Scientist: The target is the head-to-tail stopper from Streptosporangiaceae, with this sequence: MTDRVLEQALADGRREALALMRDTCTIERKSGTSFDPTTGKNTATWAPVYTGPCRVKATAAGNDVQFGEGEATLHKYEIRLPWDAAPEVRREDRVTVTASDDQWVLGRHLEVVDVGFNGTSTARRITVEDRS

The starting design is an 82-residue minibinder: SIREELRRKVAEFLRFSPAERRRRIERARRAGGADSPESEDVLLIYAGETSRPDVTVEQIMSVFSQEQLMMILIRFLDRLLQ

The two are predicted to dock like this:
């Protein structure tokens, strides 16, 4: 097995994964707080980590169950990012899906609860929850 | 042998035109996709490799481990060839 053949095959798979990323998201990290004099409260400030294509996939429990507890079936997602995107993403970052055919997810603030990637992955995969 | 059977199935798939290969891959992806991140990665790598006009059966057989070919591609190739 030559490393050149394996590298080309992985690149081909990563190109195919990217072609499936028809959604768009932003990922932000809490950078501090600022005082809001109109409310008298501190509010979180957020700094950008990533903006770009993604693929949003509900978990099997969330997407396959239309009956029963709709909140339970819709609060957890897997977000797939380009394999080389946002390597610094971490737990507690905030994801907002800004374009998608899935109207349920648009505009919601989702919290990163798990991150995963290895050298043979075709995409960076993160797990997010709706913090409602 | 198992490896010879896998080689025959890959060869049969590569006899389809590139357009037919893309259509069959899309149908299989819509029908169920992969059960795990690892099997999804293998399916996407296979899809990317077989979309190349110059790919050979030997190249496909050299990229994947026998375990990958057995566990994932046999299931997907059987669906893709039907």
């Amino acid at each position: 097995m030559t490393d050149r053949v394996l590298e080309q095959a992985l690149a081909d798979g990563r190109r195919e994964a990217l072609a499936l990323m028809r959604d768009t998201c932003t990922i932000e990290r809490k950078s501090g707080t600022s005082f809001d004099p109109t409310t008298g409260k501190n509010t979180a400030t957020w700094a950008p980590v990533y903006t770009g294509p993604c693929r949003v996939k509900a978990t099997a429990a969330g997407n396959d169950v239309q009956f029963g507890e709709g909140e339970a079936t819709l609060h957890k997602y897997e977000i797939r990012l380009p394999w080389d995107a946002a390597p610094e993403v971490r737990r507690e970052d905030r994801v907002t899906v800004t374009a998608s055919d899935d109207q349920w997810v648009l505009g919601r603030h989702l919290e990163v609860v798990d991150v995963g990637f290895n050298g043979t992955s075709t995409a960076r995969r993160i797990t997010v929850e709706d913090r409602s | 042998s198992i490896r010879e059977e896998l080689r025959r199935k890959v060869a049969e798939f590569l006899r389809f035109s590139p357009a037919e290969r893309r259509r069959r891959i899309e149908r299989a992806r819509r029908a169920g996709g992969a059960d795990s991140p690892e099997s999804e990665d293998v399916l996407l790598i296979y899809a990317g490799e077989t979309s190349r006009p110059d790919v050979t059966v030997e190249q496909i057989m050299s990229v994947f481990s026998q375990e990958q070919l057995m566990m994932i591609l046999i299931r997907f190739l059987d669906r893709l060839l039907q």

Colleague: Every gain, loss or lack of change described here is a computed estimate, as is every structure, and none is a measurement.

Scientist: The first trial is Q59E, in the binder's fourth helix, where Gln59 has no consistent contact with the target. What does a negative charge do there?

Colleague: It is predicted to weaken binding greatly, and the variant has no dependable placement on the target. With no direct interaction to lose, the contacts don't explain this. The starting design remains the working design.

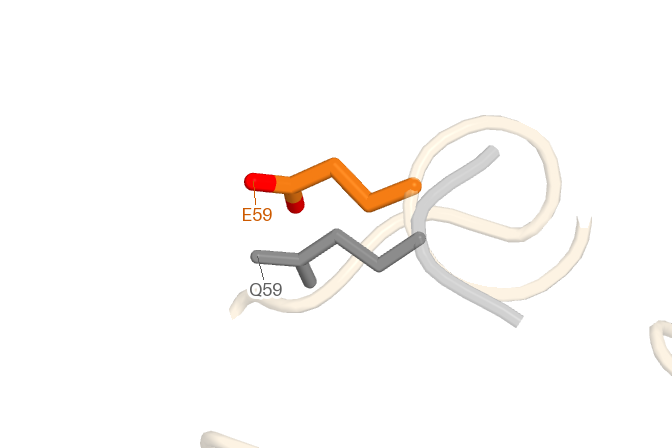
Q59E overlaid on the earlier design's pose, with the old side chain gray and the new one orange; target residues, blue in these close-ups, are too distant to appear. Each close-up shows one of several predicted models, with close polar atoms joined by dashes; the text counts only contacts that most of the models share.

Scientist: What about L44N, in the binder's third helix? Leu44 rests against the target's Glu16, Ala17 and Thr122.

Colleague: In this design it is expected to hurt badly, so Leu44 stays. The binding arrangement becomes too uncertain to read contacts from. Asparagine is shorter and more polar than leucine, but whether that is the cause remains unclear.

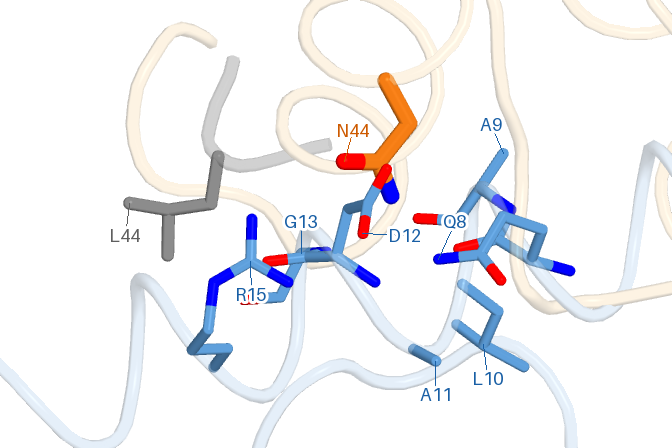
L44N overlaid on the earlier pose, with target residues including Ala9, Asp12 and Gly13.

Scientist: Arg52, in a binder loop, forms a salt bridge with the target's Asp12. How does R52E fare?

Colleague: It is far inferior by the score and is dropped. No convincing complex emerges. Reversing the charge presumably replaces attraction to Asp12 with repulsion between carboxylates.

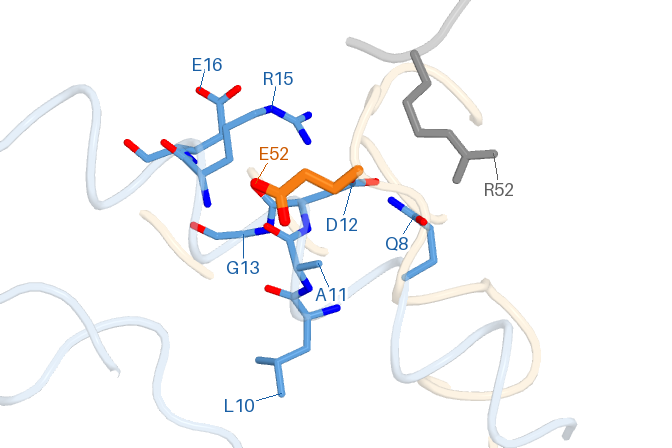
R52E overlaid on the earlier pose, near the target's Gln8, Asp12 and Arg15.

Scientist: L44V keeps a hydrophobic side chain where the binder's leucine meets the target's Glu16, Ala17 and Thr122. What happens?

Colleague: It is predicted to be very harmful, and leucine is again retained. The binder's position on the target is unresolved. Valine branches close to the backbone, which suits helices poorly, and it may not reach as far into this site.

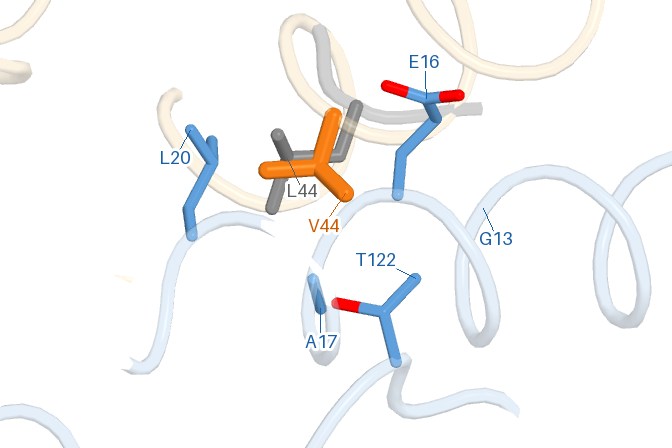
L44V with the target's Gly13, Glu16, Ala17, Leu20 and Thr122.

Scientist: Ser51, in the binder's third helix, only grazes the target's Glu16. What does S51R do?

Colleague: It is predicted to weaken binding sharply and is set aside. Arginine could in principle pair with a glutamate, but the model finds no reliable way to seat this variant. The long side chain may crowd the target's helix or be repelled by its Arg15.

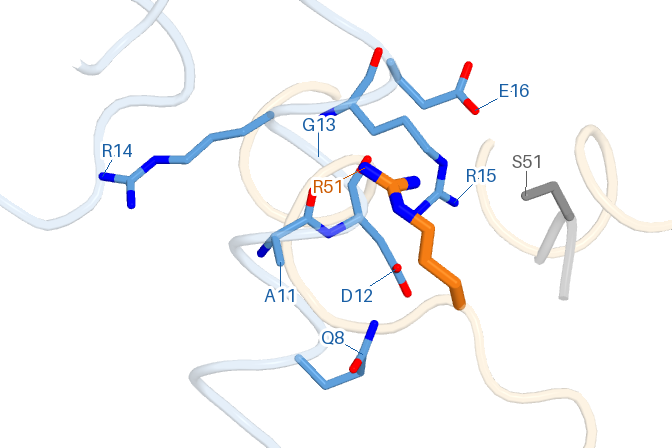
S51R overlaid on the earlier pose, with the target's Asp12, Arg15 and Glu16 among the residues shown.

Scientist: The binder's Glu49 lies against the target's Ala9, close to the like-charged Asp12. How about E49D?

Colleague: That is expected to hurt a great deal, so glutamate stays. The complex is no longer well defined. Aspartate keeps the charge but has a shorter carbon stem to lay against Ala9, and it is less favorable in a helix. Either could contribute.

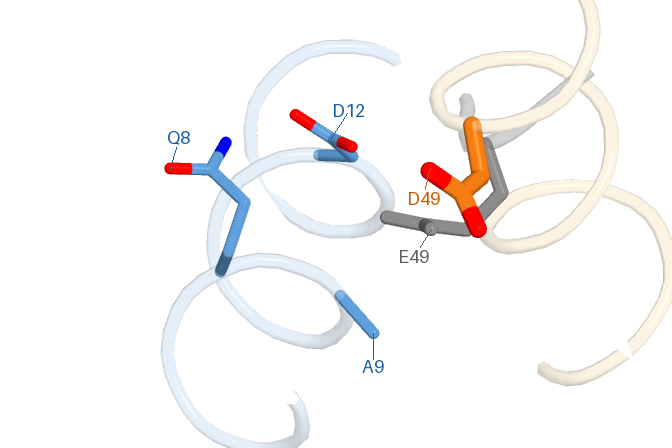
E49D overlaid on the earlier pose, beside the target's Gln8, Ala9 and Asp12.

Scientist: R79V is in the binder's fifth helix, where Arg79 makes no lasting contact with the target. What is the outcome?

Colleague: It is predicted to strengthen binding, and this variant becomes the working design. Val79 has no lasting contact either, though elsewhere the binder's Glu49 now leans against the target's Asp12. That hardly explains the gain. An indirect effect on the binder's own helices or overall charge is possible.

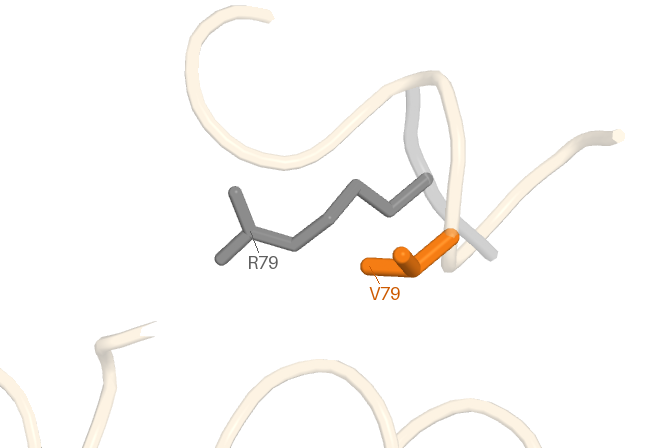
R79V, with no target residue near enough to be drawn.

Scientist: Now D41Y, in the binder's third helix. Asp41 nestles against the target's Ser121 and Thr122, hydrogen bonds to the backbone and side chain of Thr122, and forms a salt bridge with Arg125.

Colleague: The mutation is predicted to be severely harmful and is not kept. It leaves no trustworthy bound structure. A compact carboxylate can accept hydrogen bonds from that target loop while pairing with the arginine, and a bulky, neutral tyrosine probably cannot do both.

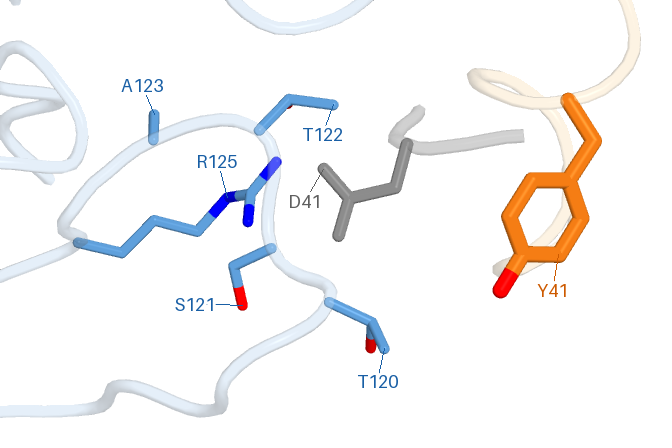
D41Y overlaid on the earlier pose, with the target's Ser121, Thr122 and Arg125 among the residues shown.

Scientist: Gly48, also in the binder's third helix, brushes the target's Asp12, Arg15 and Glu16. What comes of G48K?

Colleague: It is much inferior by the score, so glycine remains. The variant does not settle into a clear position. Despite the acidic neighbors, the helices probably approach too closely here to leave room for lysine.

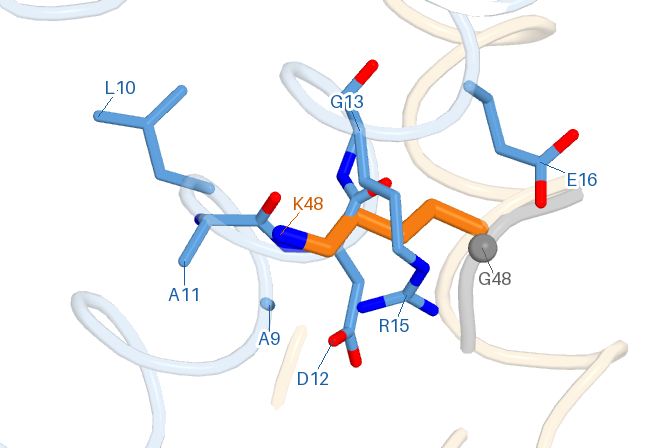
G48K overlaid on the earlier pose, near the target's Asp12, Gly13, Arg15 and Glu16.

Scientist: In the working design, Arg22 in the binder's second helix makes a salt bridge with the target's Glu16. What about R22M?

Colleague: It is predicted to weaken binding substantially and is discarded. Met22 makes only glancing contact with Glu16. Methionine is also long and flexible, but it is uncharged, so the lost salt bridge is the likely cause.

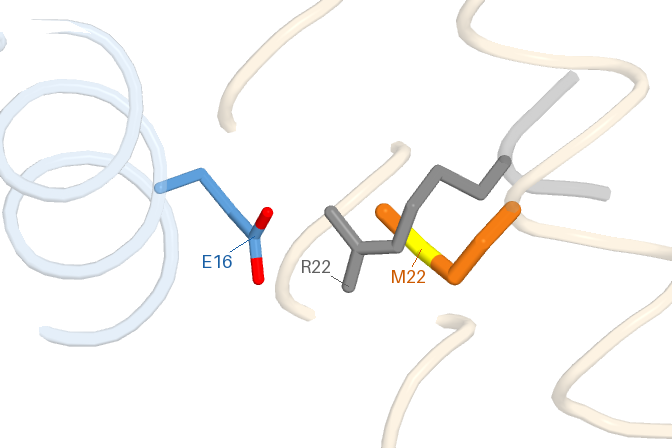
R22M beside the target's Glu16.

Scientist: R52Y puts an aromatic ring in place of the binder arginine that pairs with the target's Asp12. How does it compare?

Colleague: It is expected to hurt considerably, and Arg52 stays. Again there is no dependable complex. Since both neutral tyrosine and acidic glutamate do poorly, the positive charge opposite Asp12 seems to matter, beyond simply avoiding repulsion.

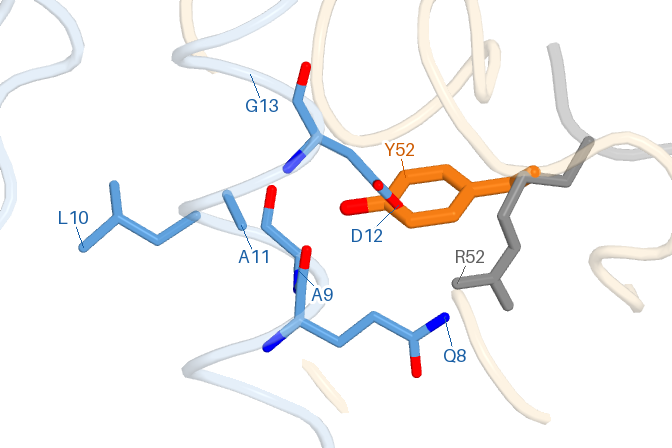
R52Y overlaid on the earlier pose, with target residues including Gln8, Ala9 and Asp12.

Scientist: L44N comes up again, now in the design carrying Val79. Here the binder's Leu44 touches the target's Glu16 and Ala17. What is the result?

Colleague: This time it is predicted to be helpful, and the working design now carries both R79V and L44N. Asn44 sits against the target's Gly13, Ala17 and Thr122, and hydrogen bonds to Thr122. That bond, from a side chain small enough to fit, plausibly accounts for the gain in this design.

The same mutation is strongly unfavorable in the starting design, which differs only at binder position 79, and the contacts don't reveal why. Asparagine's benefit therefore appears to depend on the rest of the sequence.

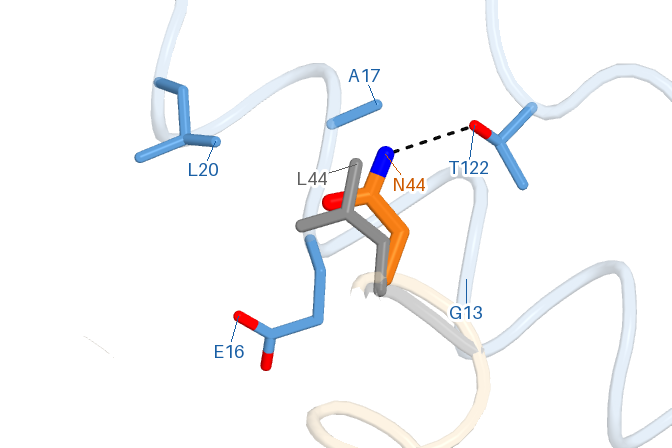
L44N with the target's Gly13, Glu16, Ala17, Leu20 and Thr122.

Scientist: Val63, in the binder's fourth helix, touches the target's Ala9. What if V63G removes its side chain?

Colleague: That is predicted to be harmless, with about the same result as before, and the working design keeps valine. Gly63 just skims the target's Val5, Leu6 and Ala9. The valine contact apparently contributes little.

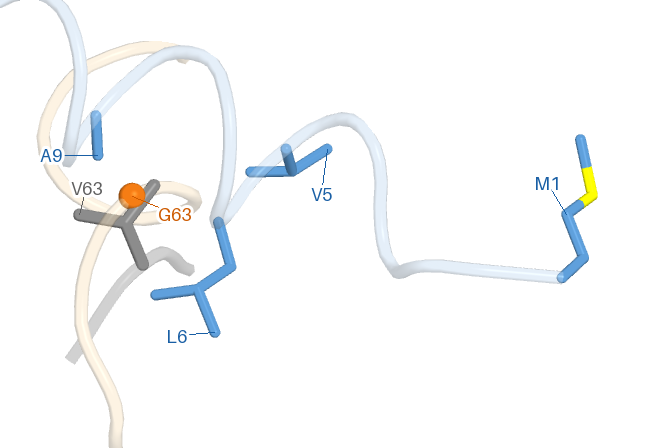
V63G near the target's Met1, Val5, Leu6 and Ala9.

Scientist: And N44Y? The binder's Asn44 contacts the target's Gly13, Ala17 and Thr122, with the hydrogen bond to Thr122.

Colleague: It is far inferior by the score, so asparagine is retained. Tyr44 touches the same residues and reaches the target's Leu20, but the hydrogen bond disappears, and the binder's Arg29 loses its own contact with Leu20. The ring seems to gain surface at the expense of a polar interaction and a neighbor's fit.

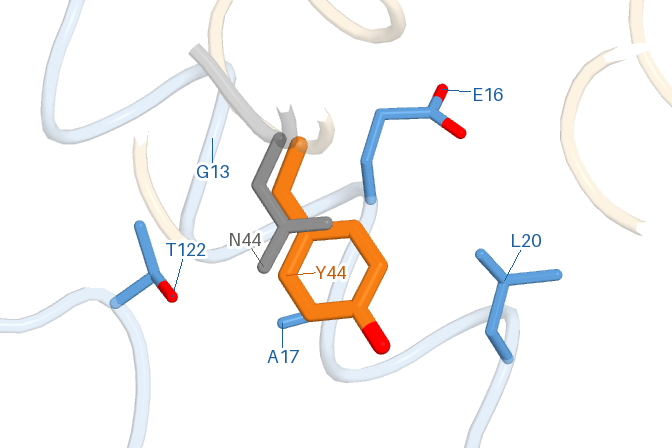
N44Y with the target's Gly13, Glu16, Ala17, Leu20 and Thr122.

Scientist: Glu40, in the binder's third helix, forms salt bridges with Arg55, Arg80 and Arg125 on the target's strands. What does E40F do?

Colleague: It is predicted to weaken binding by a wide margin and is not carried forward. Phe40 lies against Arg80 and Arg125, but the salt bridges are gone. Aromatic rings can interact well with arginine, yet this positive cluster appears to need a countercharge.

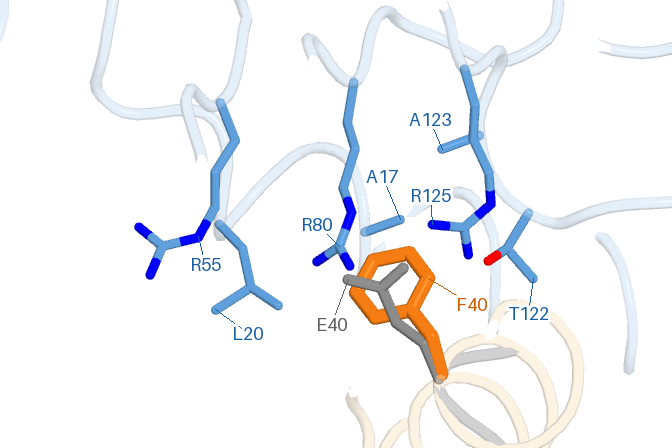
E40F with target residues including Arg55, Arg80 and Arg125.

Scientist: The binder's Ala47, on the same helix, rests against the target's Glu16. How does A47Y turn out?

Colleague: It is expected to hurt, though less than the tyrosine at position 44, and alanine stays. Tyr47 still touches Glu16, which the binder's Asn44 now contacts too, and the binder's Ala34 gains a backbone hydrogen bond to the target's Lys57. Those additions don't explain a loss. Perhaps the ring shifts the binder into a poorer overall fit.

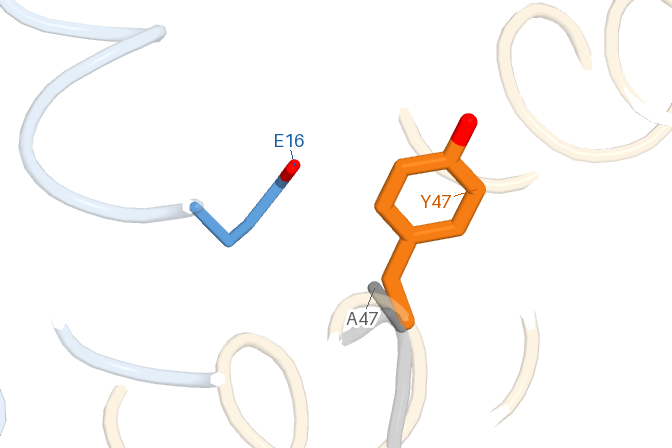
A47Y beside the target's Glu16.

Scientist: What about D41Y with Asn44 and Val79 both present? The binder's Asp41 still contacts the target's Ser121, hydrogen bonds to Thr122 and pairs with Arg125.

Colleague: Once more it is predicted to be very harmful, and it is rejected. The binder's placement is again uncertain. Seeing this in both backgrounds supports the inference that the aspartate's polar interactions anchor the binder to the target's loop.

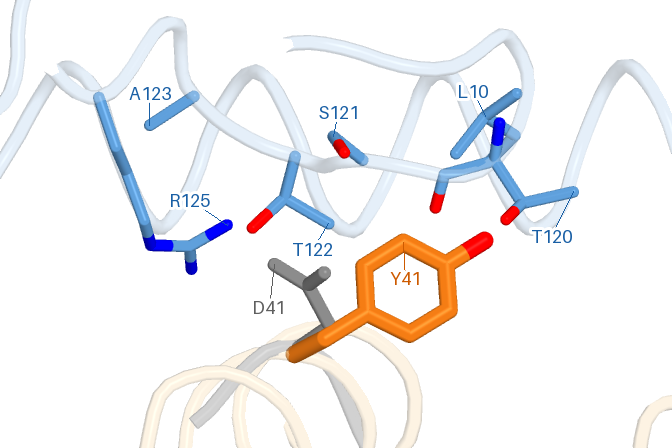
D41Y overlaid on the earlier pose, with target residues including Thr120, Ser121, Thr122 and Arg125.

Scientist: Which design is best overall?

Colleague: The one carrying L44N and R79V. It is far superior to the starting design by the score, and its interface is modelled with confidence. Its sequence is: SIREELRRKVAEFLRFSPAERRRRIERARRAGGADSPESEDVLNIYAGETSRPDVTVEQIMSVFSQEQLMMILIRFLDVLLQ

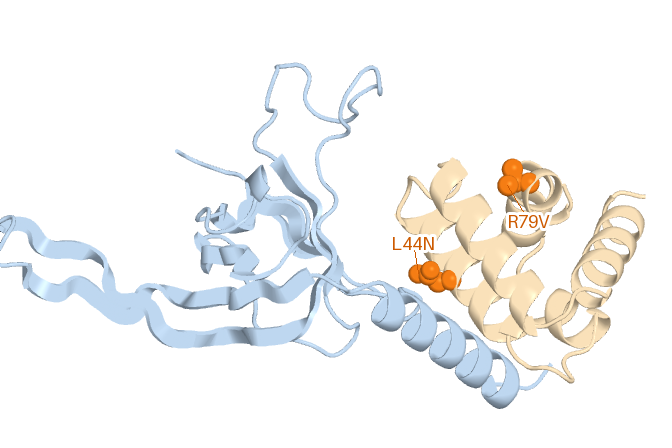
The whole final complex, with the target pale blue, the binder pale orange and the side chains that differ from the start as orange spheres.

Scientist: So what does this target want from a binder?

Colleague: The predictions favor a helix lying closely along the target's Ala9, Gly13 and Ala17 and reaching its Thr122 loop, with matching charges around it. On the binder, that means acidic Glu40 facing the target's arginine cluster, compact Asp41 engaging Thr122 and Arg125, and basic Arg22 and Arg52 opposite Glu16 and Asp12, respectively.

At binder position 44 they favor asparagine hydrogen bonding to Thr122, but only in the design with Val79, whose own benefit is unexplained. Positions 47, 48 and 51 do better with their small residues than with the large ones tried, and position 49 prefers glutamate to aspartate. The binder's Arg29, Pro37 and Ile45 also line the interface but are untested, while the Val63 side chain appears dispensable.

The predictions argue against trading salt bridges for uncharged bulk, crowding the closely fitted helix with large side chains, putting valine at position 44, or placing glutamate at positions 52 and 59.